# Fitting an antibody Fv to a helical face of a histidine kinase

The surface covered by this binder was mostly helical, with a few hydrophobic side chains set among many charged ones, and it ran out into the short tail at the target's C-terminus. The target was a histidine kinase, possibly just one domain of it, and the binder was an antibody Fv.

Target sequence: MASPSLVPEGPAIDFNHLERMTLGERGIEQEVLALFRTQLVDLLGRLEKLPREGMSLAHTLKGSARGVGAFAVGDAADQLERNLRAGVTVDADVATLRERVSDALQAIDERLRAR

Starting binder: VH: QVQLVQSGAEVKKPGASVKVSCKASGYNLYEAYVHWVRQAPGQGLEWIGEFHALVRRINYNEKFKSKATMTVDTSTNTAYMELSSLRSEDTAVYYCASDDGGNYLFAMLYWGQGTLVTVSS VL: DIQMTQSPSSLSASVGDRVTITCSASSSQGLFYWYQQKPGKAPKLLIYDASNLQSGVPSRFSGSGSGTDYTFTISSLQPEDIATYYCQQLSSYPATFGQGTKVEIK

Predicted starting complex, target first:
Amino acid sequence: MASPSLVPEGPAIDFNHLERMTLGERGIEQEVLALFRTQLVDLLGRLEKLPREGMSLAHTLKGSARGVGAFAVGDAADQLERNLRAGVTVDADVATLRERVSDALQAIDERLRAR
Amino acid sequence: QVQLVQSGAEVKKPGASVKVSCKASGYNLYEAYVHWVRQAPGQGLEWIGEFHALVRRINYNEKFKSKATMTVDTSTNTAYMELSSLRSEDTAVYYCASDDGGNYLFAMLYWGQGTLVTVSS
Amino acid sequence: DIQMTQSPSSLSASVGDRVTITCSASSSQGLFYWYQQKPGKAPKLLIYDASNLQSGVPSRFSGSGSGTDYTFTISSLQPEDIATYYCQQLSSYPATFGQGTKVEIK
Repeated sequence: MASPSLVPEGPAIDFNHLERMTLGERGIEQEVLALFRTQLVDLLGRLEKLPREGMSLAHTLKGSARGVGAFAVGDAADQLERNLRAGVTVDADVATLRERVSDALQAIDERLRAR
Repeated sequence: QVQLVQSGAEVKKPGASVKVSCKASGYNLYEAYVHWVRQAPGQGLEWIGEFHALVRRINYNEKFKSKATMTVDTSTNTAYMELSSLRSEDTAVYYCASDDGGNYLFAMLYWGQGTLVTVSS
Repeated sequence: DIQMTQSPSSLSASVGDRVTITCSASSSQGLFYWYQQKPGKAPKLLIYDASNLQSGVPSRFSGSGSGTDYTFTISSLQPEDIATYYCQQLSSYPATFGQGTKVEIK
């Protein structure tokens, strides 16, 4: 089987997943997105400094991202976590994560600004 | 405590370029959207674009996409806007503005004092 | 681009008067803002999310509206309220401002 794709697949946020998770409640969706937005900025800003707690931060971002339907962010965070655990160079993984977070932030802000 | 301080007024000839700086203090510009807005003499406000340095996301008003280049230097907590191929109709006060880096409800909470750019023969 | 039409474009009122400015958008909006700009100064955020008063802004200022129609009110005009007021949207790119409403004292 070929290596996993290095190109993002699907939307930055799967809004169908988010709607199911939030039971179609727009107010709950807005609160979840606002919370996740805050986590994206905080966790990415801390992670790019490659701190000792980097694996824990990547793990948290992975779980939060998958919970809201930001699967590309979740996959990039997972790859970063795995490579941190393996003790290998992760500069490329951090760059990929930034790209996925950038796309997610754009999708979130477009949704929240239009509310 | 929190403030944006812009570089001083500039006088330029047509065809020249100008780079306006916007230094933030009291908060981290890297985690905020930075906006640029212009105001021609006696006219209203016109949005040029926004830039989020942490995620490297840039959104230009299409009108200014070939005129303006926005950057942020995180080591000095300073945003820049460069205007190229200046023409007399680019004469305006140019403002930087930002949210606070946390609350998505704000757009342009903090404002610089403005930089007058005058383009004349 | 979203067109933002303010009304009136200017007004003159007495101290203590109630002042109302409207902003009509060419399509339904989400987050919505009002700014005050005094002569020679940068704009200042007064109202965000259509009706939320920014910290430190006097309670005589208020905002309301949704969809395409928004209203900004000064309940009792004061001399220091001489300024131009702008509505602004960021629901769609590019962000756009209304043309401004100049408020003066009689």

All structures here were computed, and every effect on binding came from a calculation on the modelled interface, with no experiment behind it. Binder residues are marked HC (heavy chain) or LC (light chain) and numbered sequentially along each chain, without an antibody numbering scheme. Residues with no chain label belong to the target.

In the starting model, CDR-H1 and CDR-H2 lay against the target's V41, L44, G45 and L105 and made polar contacts with E48, S102, D103, Q106 and D109. CDR-H3 rested near R37, while R113 met both antibody chains. Each candidate was built from, and compared with, the best design so far, called the reference.

## HC Y30S, HC E50H and HC L54F

Together these swaps were predicted to be very harmful. In the reference, HC Y30 hydrogen-bonded to E48, HC E50 formed a salt bridge with R113, and HC L54 nestled against V41, L44 and G45. The candidate could not be placed reliably on the target, so its new contacts were unknown. Shortening one polar side chain, removing a charge and enlarging a hydrophobic group could each have contributed.

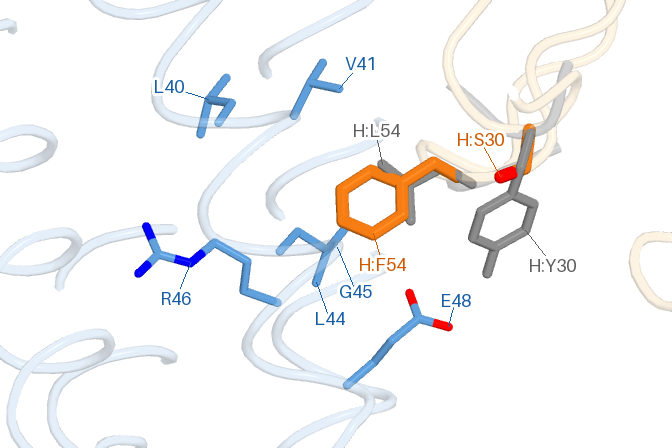
HC L54F and HC Y30S overlaid on the earlier pose near target V41, L44, G45 and E48, with old side chains gray, new ones orange and target residues blue. These views use one predicted model apiece and draw its polar contacts as dashes; a bond that most other predictions lack is treated as absent in the text.

## HC Y33H and HC L54I

The predicted effect of this pair was strongly negative, and no dependable binding pose emerged. HC Y33, in CDR-H1, had hydrogen-bonded to D109, which the shorter histidine may have failed to reach. Isoleucine is as hydrophobic as leucine but branches closer to the backbone, so it may have fitted differently against V41, L44 and G45. Neither swap could be blamed alone.

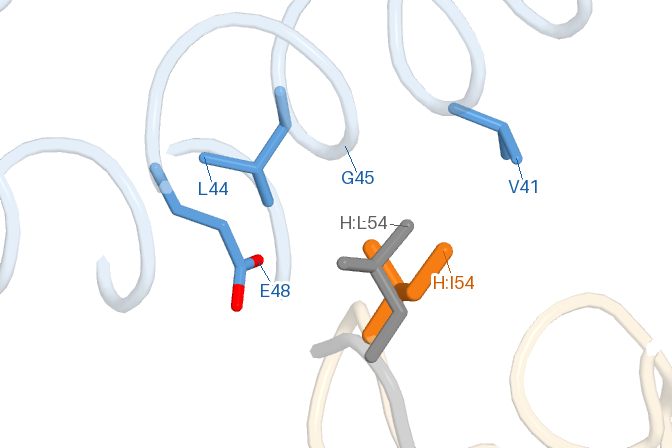
HC L54I overlaid on the earlier pose beside target V41, L44, G45 and E48.

## LC L90R and LC Y93T

These CDR-L3 swaps were predicted to be very harmful. Both original residues had engaged R113, LC L90 by lying against it and LC Y93 through a hydrogen bond. The candidate adopted a different pose, in which LC R90 formed a salt bridge with the target's E31 and LC T93 found no lasting partner. Putting a positive charge beside R113 while removing its hydrogen-bond partner plausibly disfavored the original arrangement.

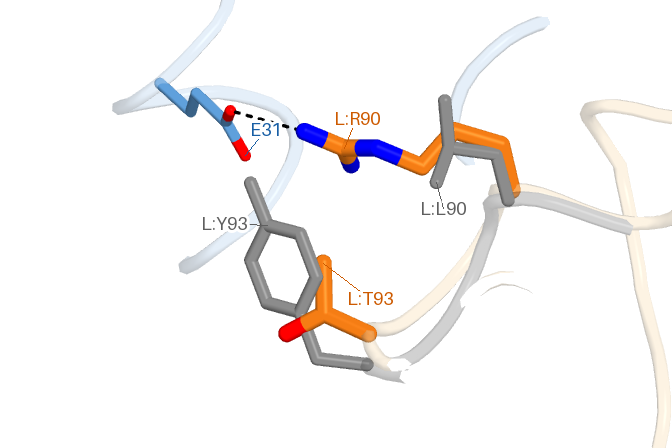
LC L90R and LC Y93T with target E31, the old binder superimposed on the new pose.

## HC Y33K, HC R57Q and LC Y93V

A large negative effect was predicted for this combination. HC R57, in CDR-H2, had hydrogen-bonded to the side chain and backbone of S102, paired with D103 and leaned on Q106. Glutamine could not supply its charge, and valine lacked the hydroxyl that LC Y93 offered to R113. Lysine at HC 33 might in principle have paired with D109, but the pose was too uncertain to tell.

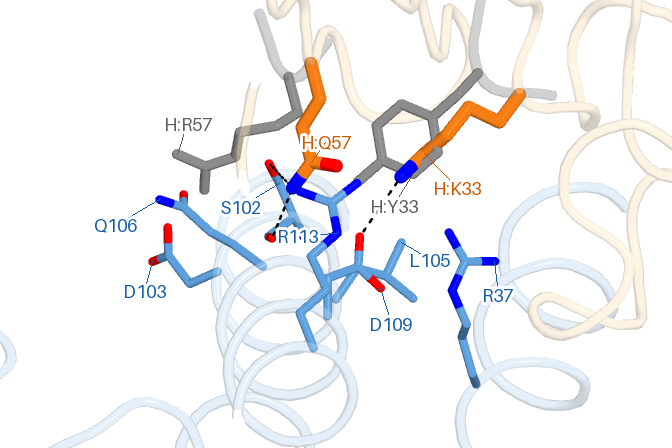
HC Y33K and HC R57Q with target residues including S102, D103, Q106 and D109.

## HC Y30Q and LC D49Q

Introducing these two glutamines was predicted to be very harmful. They replaced the hydrogen bond from HC Y30 to E48 and the salt bridge from LC D49, in CDR-L2, to R115, although no trustworthy pose showed what they did instead. Glutamine can hydrogen-bond, but it has neither a ring nor a charge, and changing both ends of the site may have been too much.

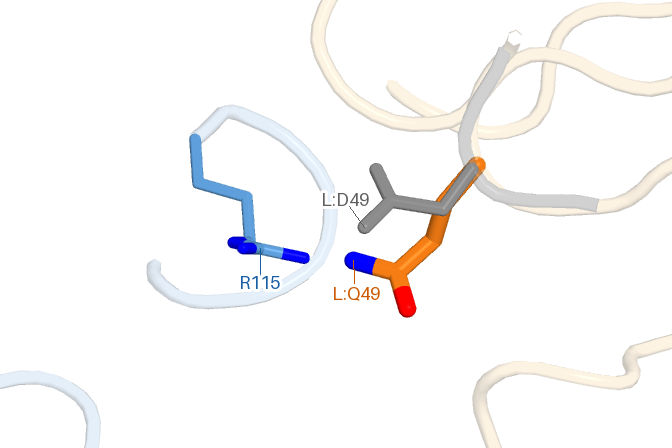
LC D49Q overlaid on the earlier pose next to target R115.

## HC Y30K

This single swap had a strongly negative predicted effect. The tyrosine's hydrogen bond to E48 became a lysine salt bridge, and HC R57 gained a hydrogen bond to Q106. Those contacts looked favorable and did not explain the result. In general, an exposed salt bridge can be worth little, because both charges must give up water and a flexible side chain must hold still.

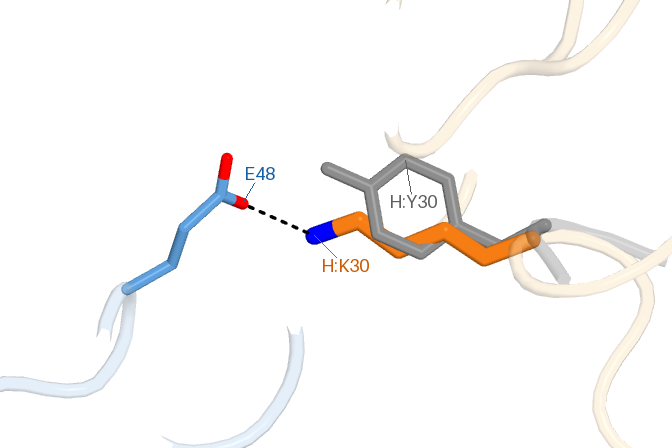
HC Y30K beside target E48.

## LC G30N and LC L90R

The pair was predicted to be harmful. LC G30, in CDR-L1, had only grazed the target's tail from R113 to R115. In the candidate's altered pose, LC N30 lay against L23 and E25 and hydrogen-bonded to the latter, while LC R90 left R113 for a salt bridge with the target's E31. Both candidates carrying LC L90R had thus moved, which cast suspicion on that arginine without isolating it.

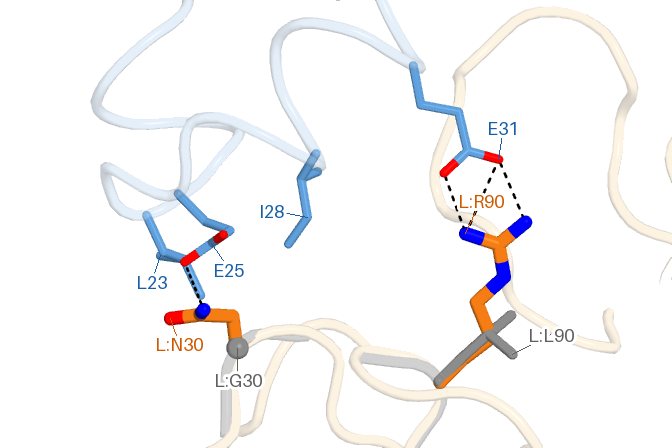
LC G30N and LC L90R near target L23, E25, I28 and E31, the old binder superimposed on the new pose.

## HC E50W

This CDR-H2 swap was predicted to be helpful, and the candidate became the reference. The salt bridge to R113 disappeared, and the tryptophan only brushed E110. However, the pose shifted: HC F106 settled against D109 and R113, and the backbone of LC L90 hydrogen-bonded to R113. Meanwhile HC Y104 lost contact with R37 and L112, and LC L31 with R115. The benefit probably came from this reseating, since the tryptophan itself touched so little.

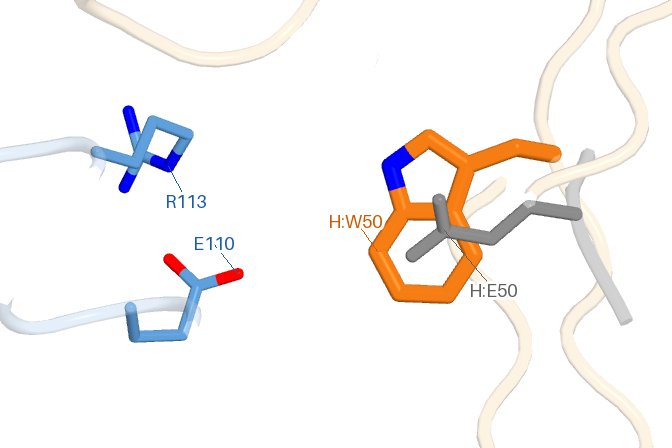
HC E50W with target E110 and R113.

## HC G101E

On the new reference, this CDR-H3 swap was predicted to be very harmful. The glycine had made only glancing contact with R37, so a glutamate might have seemed a natural partner, yet the candidate had no reliable pose. Glycine takes up little room and allows backbone angles that other residues resist, and the loop may have needed either property.

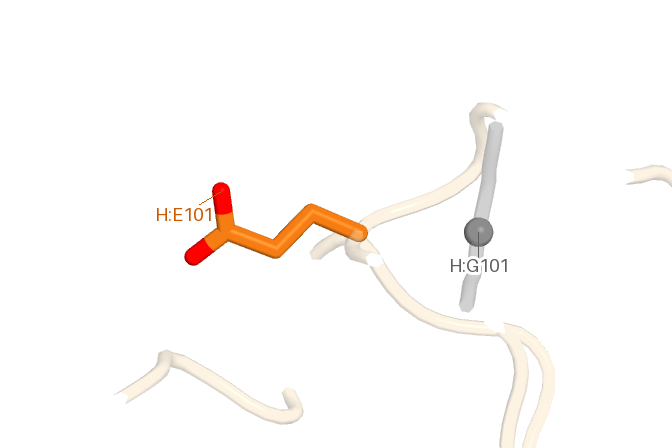
HC G101E, with no target residue close enough to be drawn.

## HC W50E, LC Q29E and LC S91D

The predicted effect of these swaps was positive, and all were carried forward. HC E50 recovered its salt bridge with R113. LC position 29 had no stable target contact before or after, and LC D91 merely skimmed R113 and A114, whereas serine had made a backbone hydrogen bond to R113.

Elsewhere, HC R56 took over the D103 salt bridge from HC R57, the backbone of HC V55 hydrogen-bonded to Q106, and HC F106 reached L112. HC R57 stopped leaning on Q106, and LC Y93 lost a hydrogen bond to E110. Added negative charge may have suited the arginine-rich end of the target, although no one swap could be credited.

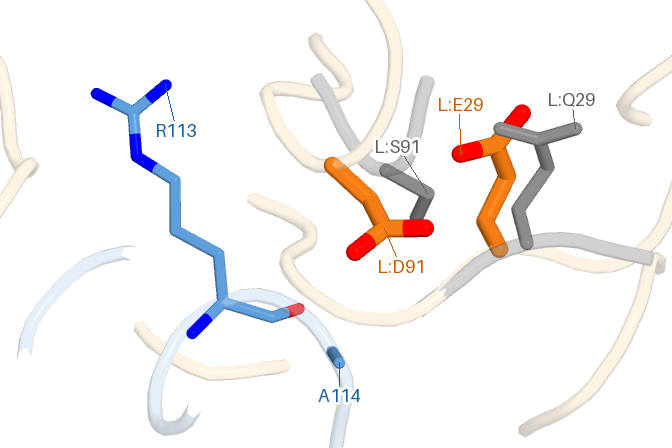
LC S91D and LC Q29E with target R113 and A114.

## HC Y30R and HC N103D

This pair was predicted to be helpful and gave the next reference. HC Y30 had by then only faint contact with E48 and R98. Arginine formed a salt bridge with E48, despite sitting near the like-charged R98. HC position 103, in CDR-H3, had no consistent target contact either way, and LC L31 lost its contact with R115.

Because lysine had also paired with E48 and fared badly, the salt bridge alone was an insufficient explanation. Arginine's broader hydrogen-bonding group, the accompanying aspartate or the changed background could have made the difference.

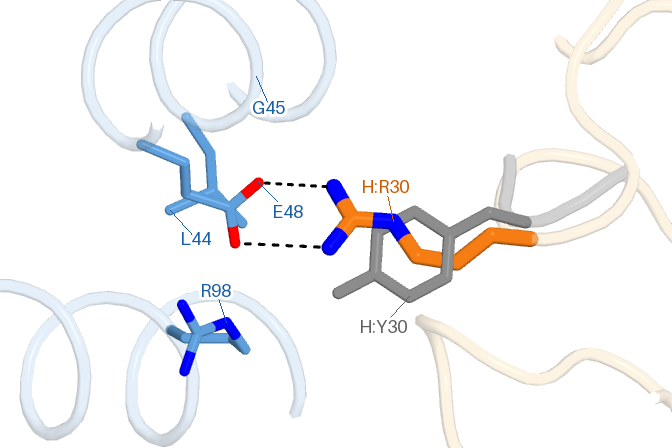
HC Y30R with target L44, G45, E48 and R98.

## HC R30Y, HC R57Q and LC L90K

These swaps were predicted to be very harmful. In the reference, HC R30 paired with E48, HC R57 hydrogen-bonded to the backbone of Q106, and LC L90 held R113 through side-chain contact and a backbone hydrogen bond. The candidate's placement was too uncertain to read contacts from. Lysine again brought positive charge toward R113, but the two lost arginines could equally have mattered.

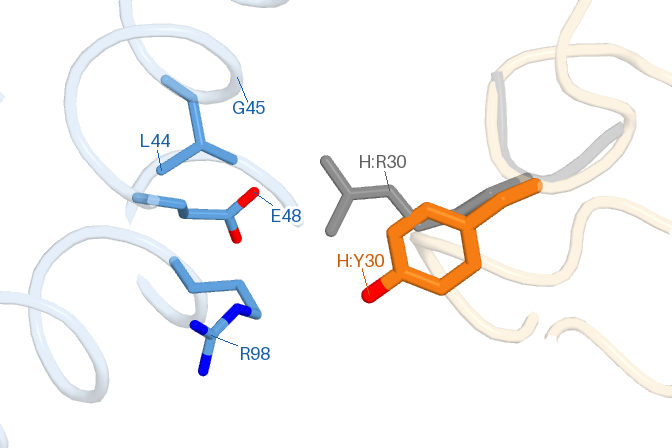
HC R30Y overlaid on the earlier pose near target L44, G45, E48 and R98.

## LC E29Q and LC D91S

Restoring these two starting residues had a large negative predicted effect. Their own contacts hardly changed: LC 29 still had no steady partner, and LC 91 stayed at the fringe of R113 and A114. LC L31 regained R115, while HC R56 lost its salt bridge with D103. The acidic pair therefore mattered, perhaps through longer-range attraction or by influencing how the Fv sat, though their separate roles remained unresolved.

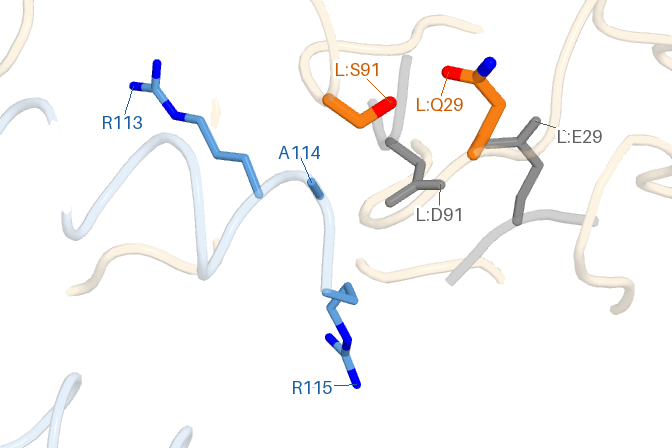
LC D91S and LC E29Q with target R113, A114 and R115.

## LC G30E and LC L90W

This combination was predicted to be harmful. LC E30, like the glycine, only grazed R115, so extra negative charge was no guarantee of a gain. LC W90 kept the backbone hydrogen bond to R113 but lost leucine's close fit against it. The HC E50 salt bridge with R113 also vanished, as did a backbone hydrogen bond from HC G101 to R37. The bulky ring may have disturbed the seating of R113.

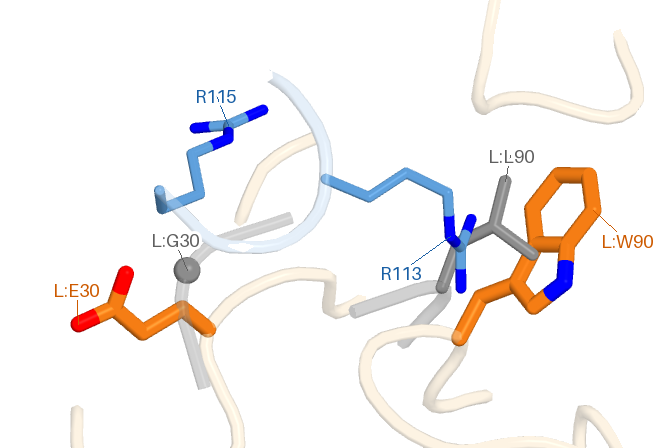
LC L90W and LC G30E with target R113 and R115.

## HC V55I, HC L105P and LC P94S

The predicted effect was negative, so the reference stood. HC I55 kept valine's contacts with the target's L105 and Q106 and added a backbone hydrogen bond to S102. HC L105 had rested against R37, but proline made no lasting contact, and LC S94 gained only a light touch on R113.

The backbone hydrogen bonds from HC G101 to R37 and from LC L90 to R113 were lost, as was the contact between HC R56 and S102. HC R57 gained contact with Q106 but approached the like-charged R113, and LC L31 regained R115. Adding one proline and removing another may have reshaped both CDR3 loops.

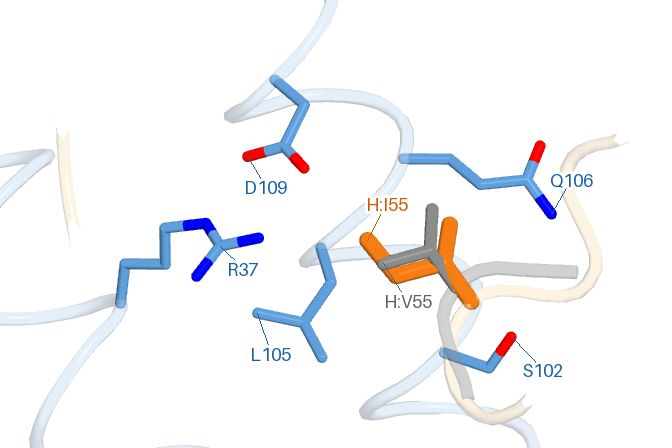
HC V55I with target R37, S102, L105, Q106 and D109.

## The resulting design

The best design overall was the reference reached with HC Y30R and HC N103D, which also retained LC Q29E and LC S91D. It was predicted to bind far better than the start, and its interface was modelled with confidence.

Final binder: VH: QVQLVQSGAEVKKPGASVKVSCKASGYNLREAYVHWVRQAPGQGLEWIGEFHALVRRINYNEKFKSKATMTVDTSTNTAYMELSSLRSEDTAVYYCASDDGGDYLFAMLYWGQGTLVTVSS VL: DIQMTQSPSSLSASVGDRVTITCSASSSEGLFYWYQQKPGKAPKLLIYDASNLQSGVPSRFSGSGSGTDYTFTISSLQPEDIATYYCQQLDSYPATFGQGTKVEIK

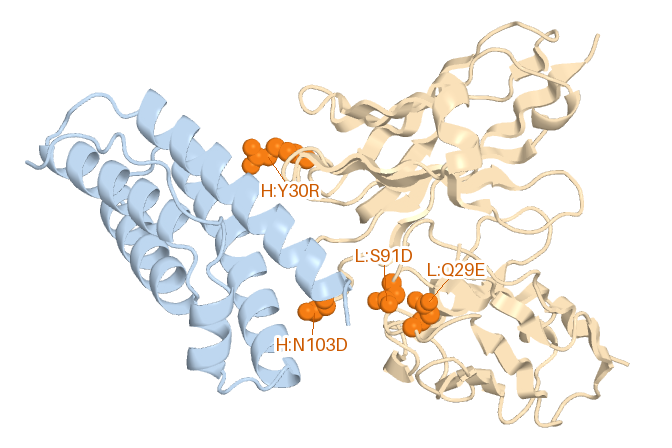
The whole final complex, with the target pale blue, the binder pale orange and side chains that differ from the start as orange spheres.

## What this target wants from a binder

The predictions favored enclosing R113 with an acid at HC 50, hydrophobic side chains at HC F106, LC L31 and LC L90, and a hydrogen-bonding ring at LC Y93. The acid was replaceable, since tryptophan also did well with a shifted pose. Acidic residues at LC 29 and LC 91 were favored as a pair despite little direct contact.

Along the helices, the favored design placed tyrosine at HC 33 against D109, aliphatic HC L54 and HC V55 against the target's L105, and arginines at HC 56 and HC 57 toward D103 and Q106. HC E31 lay against V41, while HC G101 and HC L105 met R37. Arginine at HC 30 faced E48, and was favored together with aspartate at HC 103.

The clearest things to avoid were lysine at HC 30, glutamate at HC 101 and removal of the light-chain acidic pair. Basic or bulky residues at LC 90, and replacements of HC Y33, HC L54, HC R57 or LC Y93, were also disfavored, though only ever in combination with other swaps. Throughout, a new salt bridge was by itself a poor guide to predicted binding.